The starting design was a 63-residue minibinder that laid two helices against an archaeal DUF655 domain-containing protein. Every structure and every effect on binding described here came from computation, not experiment.

Target sequence: MHRSFERVYENVAYVLDYLPTGYPHDTRPLSLREPILQLVGRDYFMLLEAVPRKTFKDFKLHERVVVGRARVKVDRITRRLTYDELTSTAKTELPYAIVEIIKETEDRFVKFLNTCSLVSMRTHALELLPGIGKKTAMKILEERRRAPFKSLEDFKKRTGISNVMDILVERIVEEIKGKTRHYFFVYRPLAQR

Starting binder sequence: SRRRRLLIERFEANLEQYRAGFANFRRHLREYGAGNVADVRAFIEALRDELRYMRRLAREIRA

Here is the predicted structure of the unmutated complex.
């Protein structure tokens, strides 16, 4: 059966794990096994399995790689992964890769903080962030009304929430795990059958 | 420091990718020309992204 192609795709991803002889449960001879990369995408936080190009054998954890049409070190993307399909190493490295993605794409997260709204009649999107209750969300909204946040550093200074990076990382990981009803950052997988 | 060393390693890995990306772009032009605008745009955007990322790393290394 053909895999459905989604209308969205990653152009850049970060390395979570590198398996130079493939998955340990693969019993085929080494000549038939391909090296495996597990990646997290920059734009949609898709977890991706990839085969590296043969000429590249030294991948660092959290290394940034091009995966779209102009890819170099990656030969091809083979499939999307669920969180549970990540190796133990990849699960450990995922929060750190997300930090690098947020650093690269800070404006996206600043825009989220400046424009997010109610998700229901009684619940604001900010309240769905880890450790942010109604009282704290109201304080954030009051600061936002006075002026848009210019950066994550500006957000920290004006709200006193010094751990905004940790909050964003934790929320993204929860979304990747499928533990949330609303998706602010992670592109949902296709419906399975 | 360890942080500076890690940043330098990331910069060097990305520089390797940038150089290879430029070579891929040249090979694409040699084989197919500039007629596929979407492909040419994708190569250029990827190279610009890599340069922007390396510029950020350089600032962090200096800080």
């Amino acid at each position: 059966m053909h895999r459905s192609f989604e209308r969205v795709y990653e152009n850049v991803a970060y390395v979570l794990d590198y398996l130079p002889t493939g998955y340990p449960h693969d019993t085929r001879p080494l000549s038939l096994r391909e090296p495996i990369l597990q990646l997290v995408g920059r734009d949609y936080f898709m977890l991706l399995e990839a085969v590296p190009r043969k000429t590249f054998k030294d991948f660092k954890l959290h290394e940034r790689v091009v995966v779209g049409r102009a890819r170099v070190k990656v030969d091809r993307i083979t499939r999307r992964l669920t969180y549970d399909e990540l190796t133990s190493t990849a699960k450990t490295e995922l929060p750190y890769a997300i930090v690098e993605i947020i650093k690269e794409t800070e404006d996206r997260f600043v825009k989220f903080l400046n424009t997010c709204s109610l998700v229901s009649m009684r619940t604001h999107a900010l309240e769905l962030l880890p450790g942010i209750g109604k009282k704290t969300a109201m304080k954030i909204l009051e600061e936002r009304r006075r002026a848009p946040f210019k950066s994550l550093e500006d957000f920290k200074k004006r709200t006193g929430i010094s751990n905004v990076m940790d909050i964003l990382v934790e929320r993204i990981v929860e979304e990747i795990k499928g533990k949330t009803r609303h998706y602010f950052f992670v592109y949902r997988p296709l419906a399975q059958r | 420091s360890r942080r500076r060393r890690l940043l330098i390693e990331r910069f060097e890995a990305n520089l390797e990718q940038y150089r290879a990306g430029f070579a891929n772009f040249r090979r694409h032009l040699r084989e197919y020309g500039a007629g596929n605008v979407a492909d040419v745009r994708a190569f250029i955007e990827a190279l610009r992204d890599e340069l922007r990322y390396m510029r950020r790393l350089a600032r962090e290394i200096r800080a």

On binder helix 1, Q17 hydrogen-bonded to the backbone of target strand residues R64 and V66, while R10 and E16 formed salt bridges with target E100 and K73. On helix 2, D39, D49, E50 and R56 paired with target R69, R42, R64 and E100, respectively. Each step edited the binder and was compared with the template, the best design up to that point. Edits were carried forward only when they ranked better.

Step 1 introduced A20E, which ranked far worse. The small alanine had rested against target V72, and the variant could not be placed with confidence. A larger, charged side chain probably fitted poorly beside that nonpolar group.

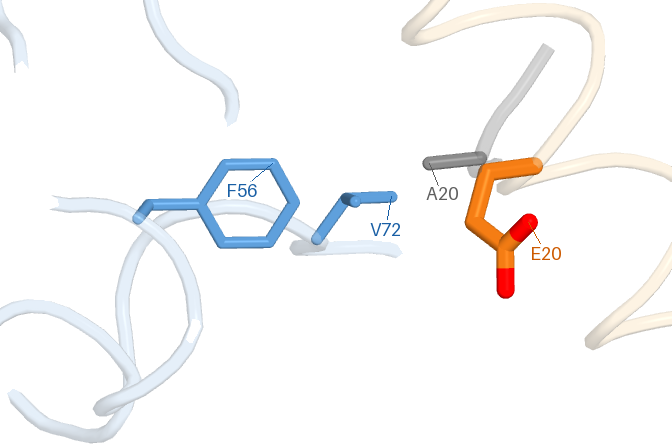
A20E near target F56 and V72, with the old side chain in gray, the new one in orange and target residues in blue. Each close-up shows one of several predicted models, with close polar atoms joined by dashes; the discussion ignores those that don't recur across predictions.

In step 2, A13G/A42E was predicted to bind worse. G13 lost the alanine's contact with target E63, and binder Q17 no longer packed against target V65 and V66. E42 still lay against target R69 but formed no salt bridge. Glycine may have loosened helix 1, although neither edit was tested alone.

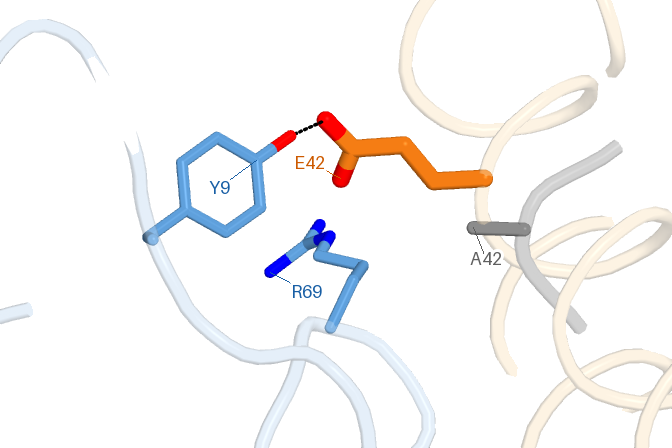
A42E with target Y9 and R69.

For Q17Y/A20V/D49W, in step 3, the predicted effect was strongly negative, and no reliable binding mode emerged. The edits removed the amide that bonded to the target backbone, enlarged the residue beside target V72 and gave up the salt bridge to target R42. Crowding or lost polar contacts could each have been responsible.

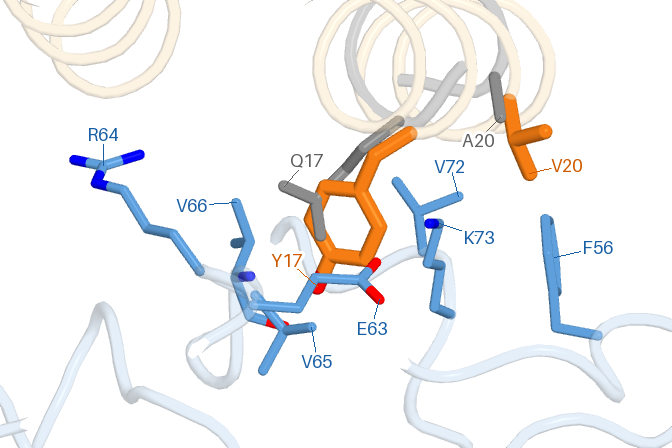
Q17Y and A20V, laid onto the template's pose, with target F56, E63–V66, V72 and K73.

Step 4, L6H/V37P/R56M, ranked better and became the template. R56 had paired with target E100 but also lain against the like-charged K103, whereas the neutral M56 packed on target E104. Binder R52 gained a salt bridge to E104, and R10 gained a hydrogen bond to the backbone of target H62. Positions 6 and 37 had no persistent target contact before or after. Relief of repulsion near K103 was plausible, but no single edit could be credited.

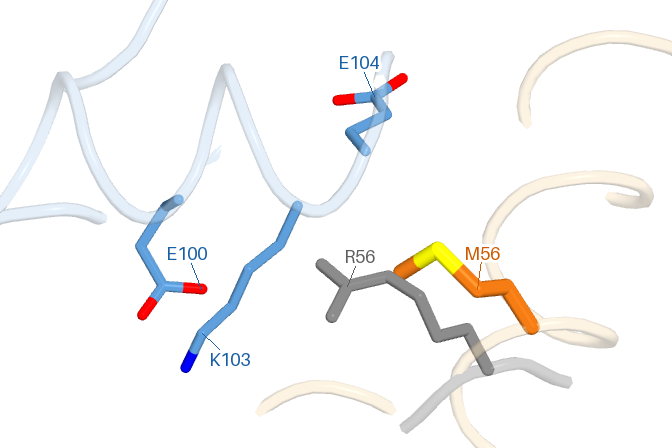
R56M with target E100, K103 and E104.

R10K/E50H/R52A, in step 5, was predicted to be highly deleterious and left the placement uncertain. Three residues in salt bridges were replaced: R10, paired with target E100; E50, with target R64; and R52, with target E104. Removing R52 also took a positive charge away from target R42 and R64, but any benefit was evidently outweighed.

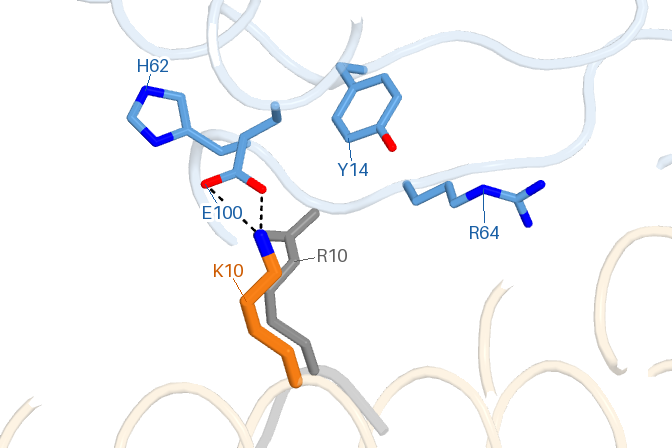
R10K with target Y14, H62, R64 and E100.

Step 6 tested R10N/Q17K, which ranked far worse. No dependable complex was obtained. Asparagine lacked the reach and charge that had linked R10 to target E100. Lysine could only donate hydrogen bonds, whereas the Q17 amide could both donate and accept, a useful property against exposed strand backbone.

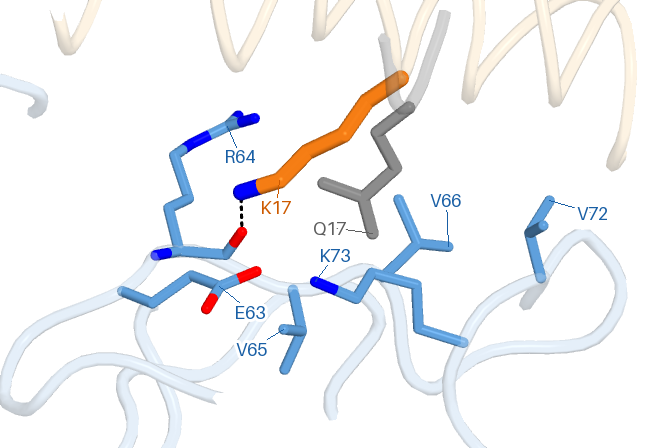
Q17K with target E63–V66, V72 and K73.

The A46N/D49P variant of step 7 was predicted to bind much worse, with no well-defined position on the target. A46 had only grazed target A70, but D49 had by then bridged both target R42 and R64. Proline removed that charge and, lacking a backbone NH, probably distorted helix 2.

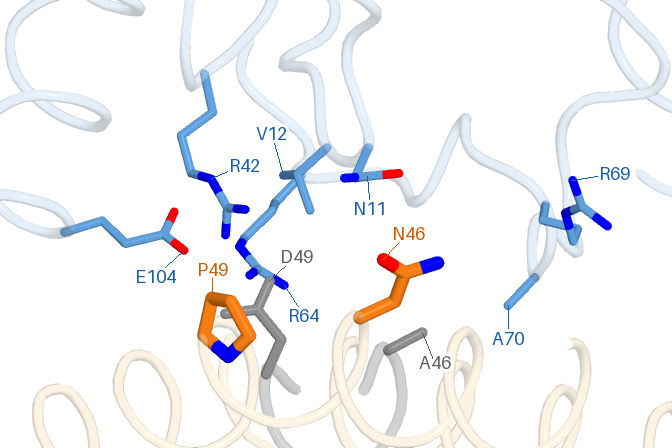
D49P and A46N, laid onto the template's pose, with target N11, V12, R42, R64, R69, A70 and E104.

In step 8, R10Q/E50W had a large negative predicted effect. The edits neutralized the partners of target E100 and R64, and the binder could not be positioned reliably. Tryptophan may also have been too bulky where E50 had lain against target V66.

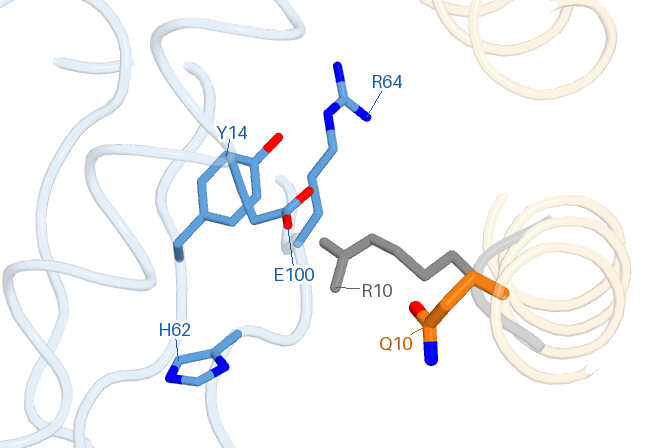
R10Q, laid onto the template's pose, with target Y14, H62, R64 and E100.

Step 9, R10L/F43Y, was predicted to be beneficial and gave the next template. L10 exchanged the arginine's contacts with target H62 and E100 for packing on target E63, while Y43 lay against target A70 as the phenylalanine had. Binder R3 took over the E100 salt bridge, though near the like-charged target K103. Binder A13 also packed on E63, while N14 and A20 lost contacts with target R64 and V72. Arginine was therefore dispensable at position 10, perhaps because R3 could substitute, but the gain belonged to the two edits jointly.

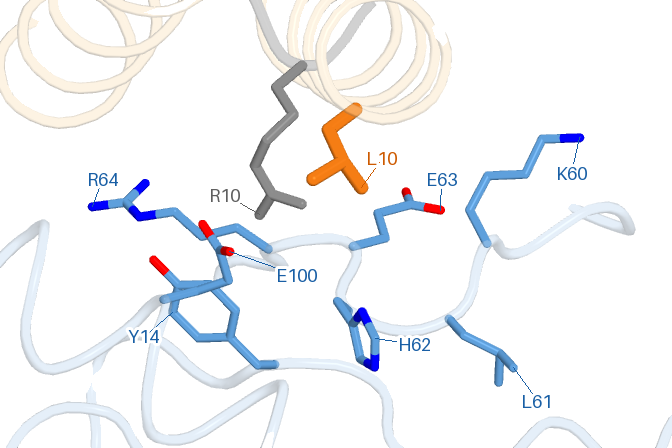
R10L with target Y14, K60–R64 and E100.

With L10K/E16D/Y53Q, step 10 ranked far worse and produced no trustworthy complex. L10 had packed on target E63, E16 on target F56 and K73, and Y53 on target R64 and E104. Aspartate kept the negative charge but may have been too short to pair with K73, and glutamine lacked the tyrosine's broad ring.

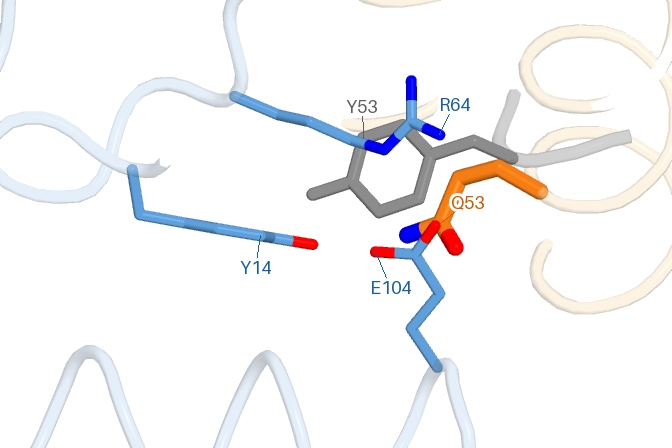
Y53Q with target Y14, R64 and E104.

Step 11 made the reversion H6L, which was predicted to bind much worse. H6 had only brushed target L61 and H62, and L6 made no lasting contact. The salt bridge from binder R3 to target E100 disappeared, although binder R52 was no longer close to the like-charged target R42 and R64. Histidine may have helped seat this end of helix 1 in this template, but its slight contacts did not explain so large an effect.

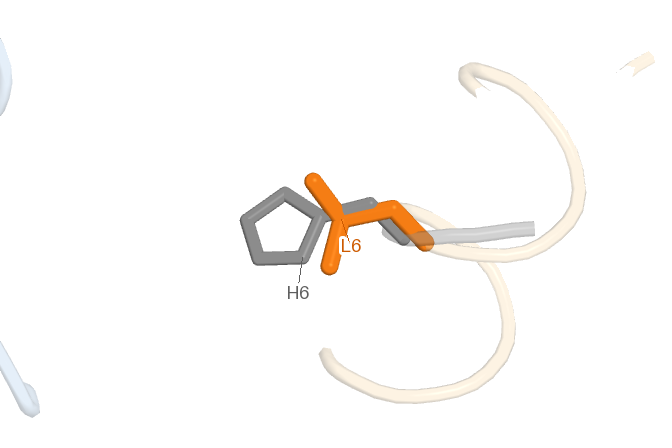
H6L, with the old binder laid onto the new pose and no target residue near enough to draw.

The predicted effect of L10N/D49N, in step 12, was strongly negative, and the binding mode was unresolved. N10 put a short polar group where leucine had packed on target E63. N49 kept the aspartate's shape without its charge, presumably weakening the attraction to target R42 and R64.

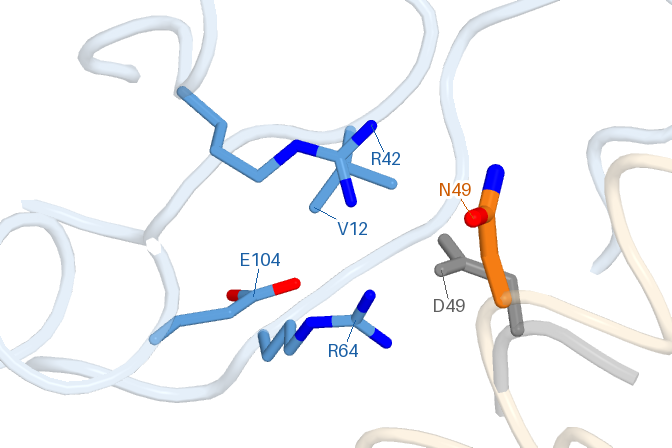
D49N with target V12, R42, R64 and E104.

In step 13, E50T ranked worse. Glutamate had formed a salt bridge with target R64 and packed on V66, but the short, neutral threonine hardly reached either. New packing of binder A46 on V66 did not compensate. This single edit suggested that the glutamate's reach, charge or both mattered.

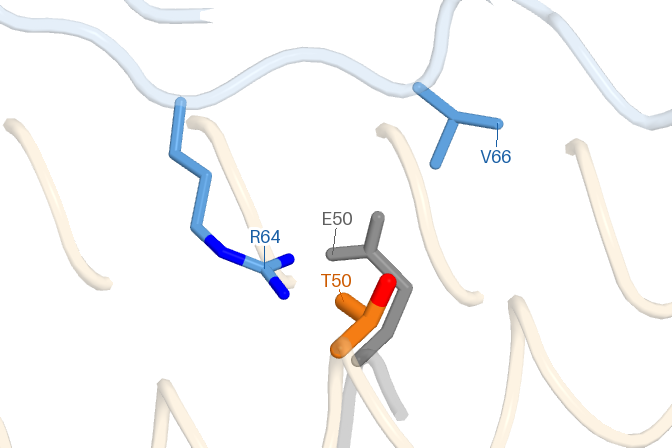
E50T with target R64 and V66.

Step 14, E16Y/Q17K/E50A, was predicted to be severely deleterious. The edits removed the acidic partners of target K73 and R64, along with the amide that bonded to the target strand. No credible placement was found, possibly because both helices lost anchors at once.

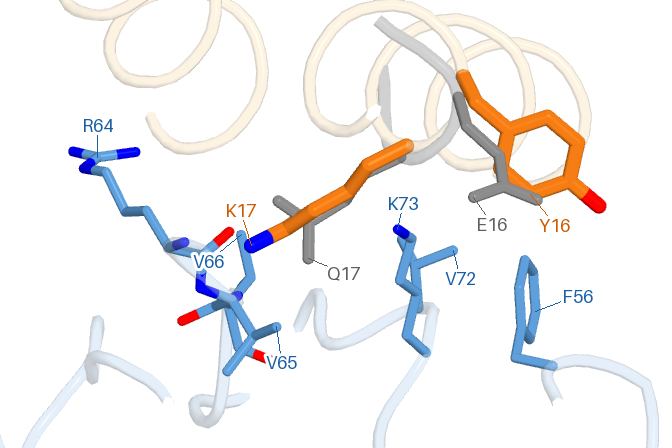
Q17K and E16Y, laid onto the template's pose, with target F56, R64–V66, V72 and K73.

E16N/Y53R, in step 15, ranked far worse and could not be positioned with any certainty. Asparagine could not reproduce the salt bridge from E16 to target K73. Arginine replaced a ring that had lain against target R64 and E104, and repulsion from R64 may have outweighed any attraction to E104.

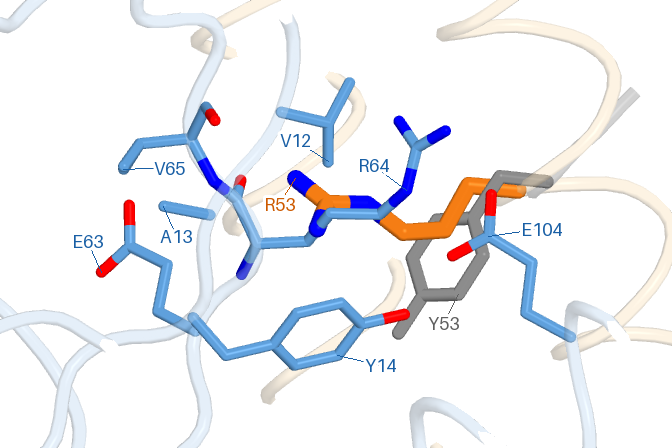
Y53R, laid onto the template's pose, with target V12–Y14, E63–V65 and E104.

Step 16 introduced L10I/E50R, for which predicted binding was much worse and the pose doubtful. Isoleucine changed the branching of the side chain beside target E63. The charge reversal opposite target R64 seemed the likelier cause, since even a neutral threonine at position 50 had ranked worse.

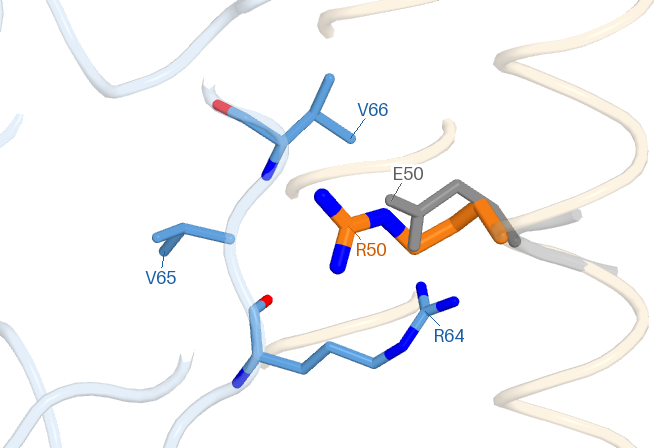
E50R, laid onto the template's pose, with target R64, V65 and V66.

In step 17, D39M was predicted to bind better and became the template. Aspartate had formed a salt bridge with target R69, whereas methionine packed against that residue. Binder Q17 lost its contact with target K73. A salt bridge to this loop may have been worth little in water, compared with covering the arginine's hydrocarbon stem with a flexible nonpolar chain.

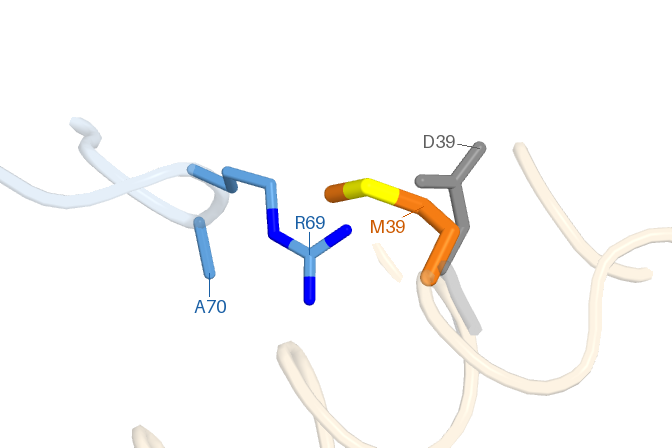
D39M with target R69 and A70.

Step 18 tested Q17N/A42G/E50D, whose predicted effect was strongly negative, with no convincing placement. Q17N and E50D kept their functional groups but shortened each side chain by one carbon, perhaps leaving target R64 and V66 out of reach. A42 had only skimmed target R69 and A70, although glycine could have weakened helix 2.

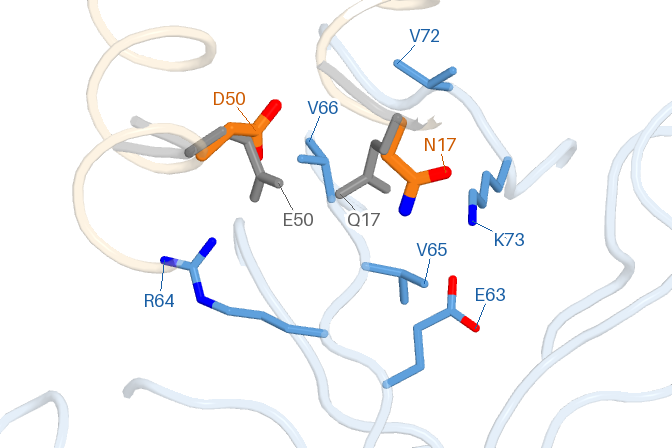
Q17N and E50D, laid onto the template's pose, with target E63–V66, V72 and K73.

The best design overall was that of step 17, carrying L6H/R10L/V37P/D39M/F43Y/R56M. It ranked far better than the start, and its interface was predicted with confidence. In that model, binder H6 hydrogen-bonded to the backbone of target L61, and binder E60 paired with target K103.

Final binder sequence: SRRRRHLIELFEANLEQYRAGFANFRRHLREYGAGNPAMVRAYIEALRDELRYMRMLAREIRA

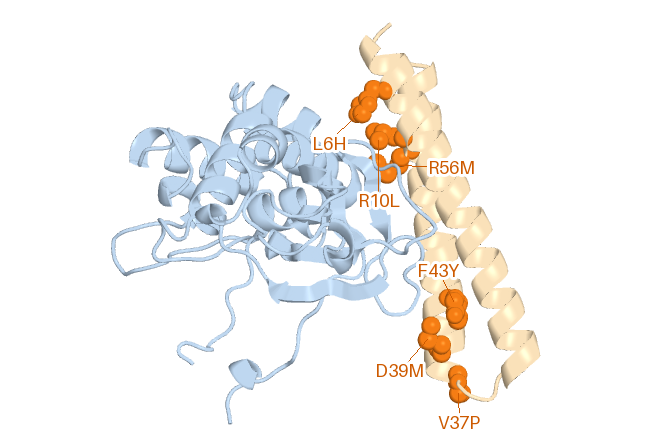
The whole final complex, with the target in pale blue, the binder in pale orange and side chains that differ from the start as orange spheres.

Overall, the predictions favored a polar core directed at the target's R64–V66 strand and nearby basic residues. On the binder, this meant glutamine at 17 for the strand backbone, glutamate at 50 for R64, aspartate at 49 for R42 and R64, and glutamate at 16 for K73, with tyrosine at 53 covering R64 and E104. Of these positions, only 50 was tested alone.

Around that core, the predictions favored methionine at binder position 39 against target R69 and histidine at 6 near target L61, both supported by single edits. Leucine at 10 on target E63, tyrosine at 43 on A70 and methionine at 56 on E104 were supported only in combination. The predictions argued against glutamate at binder position 20 beside target V72 and, less directly, against shortening or neutralizing the core side chains, placing positive charge opposite target R64, and putting glycine or proline within the contacting stretches of helix.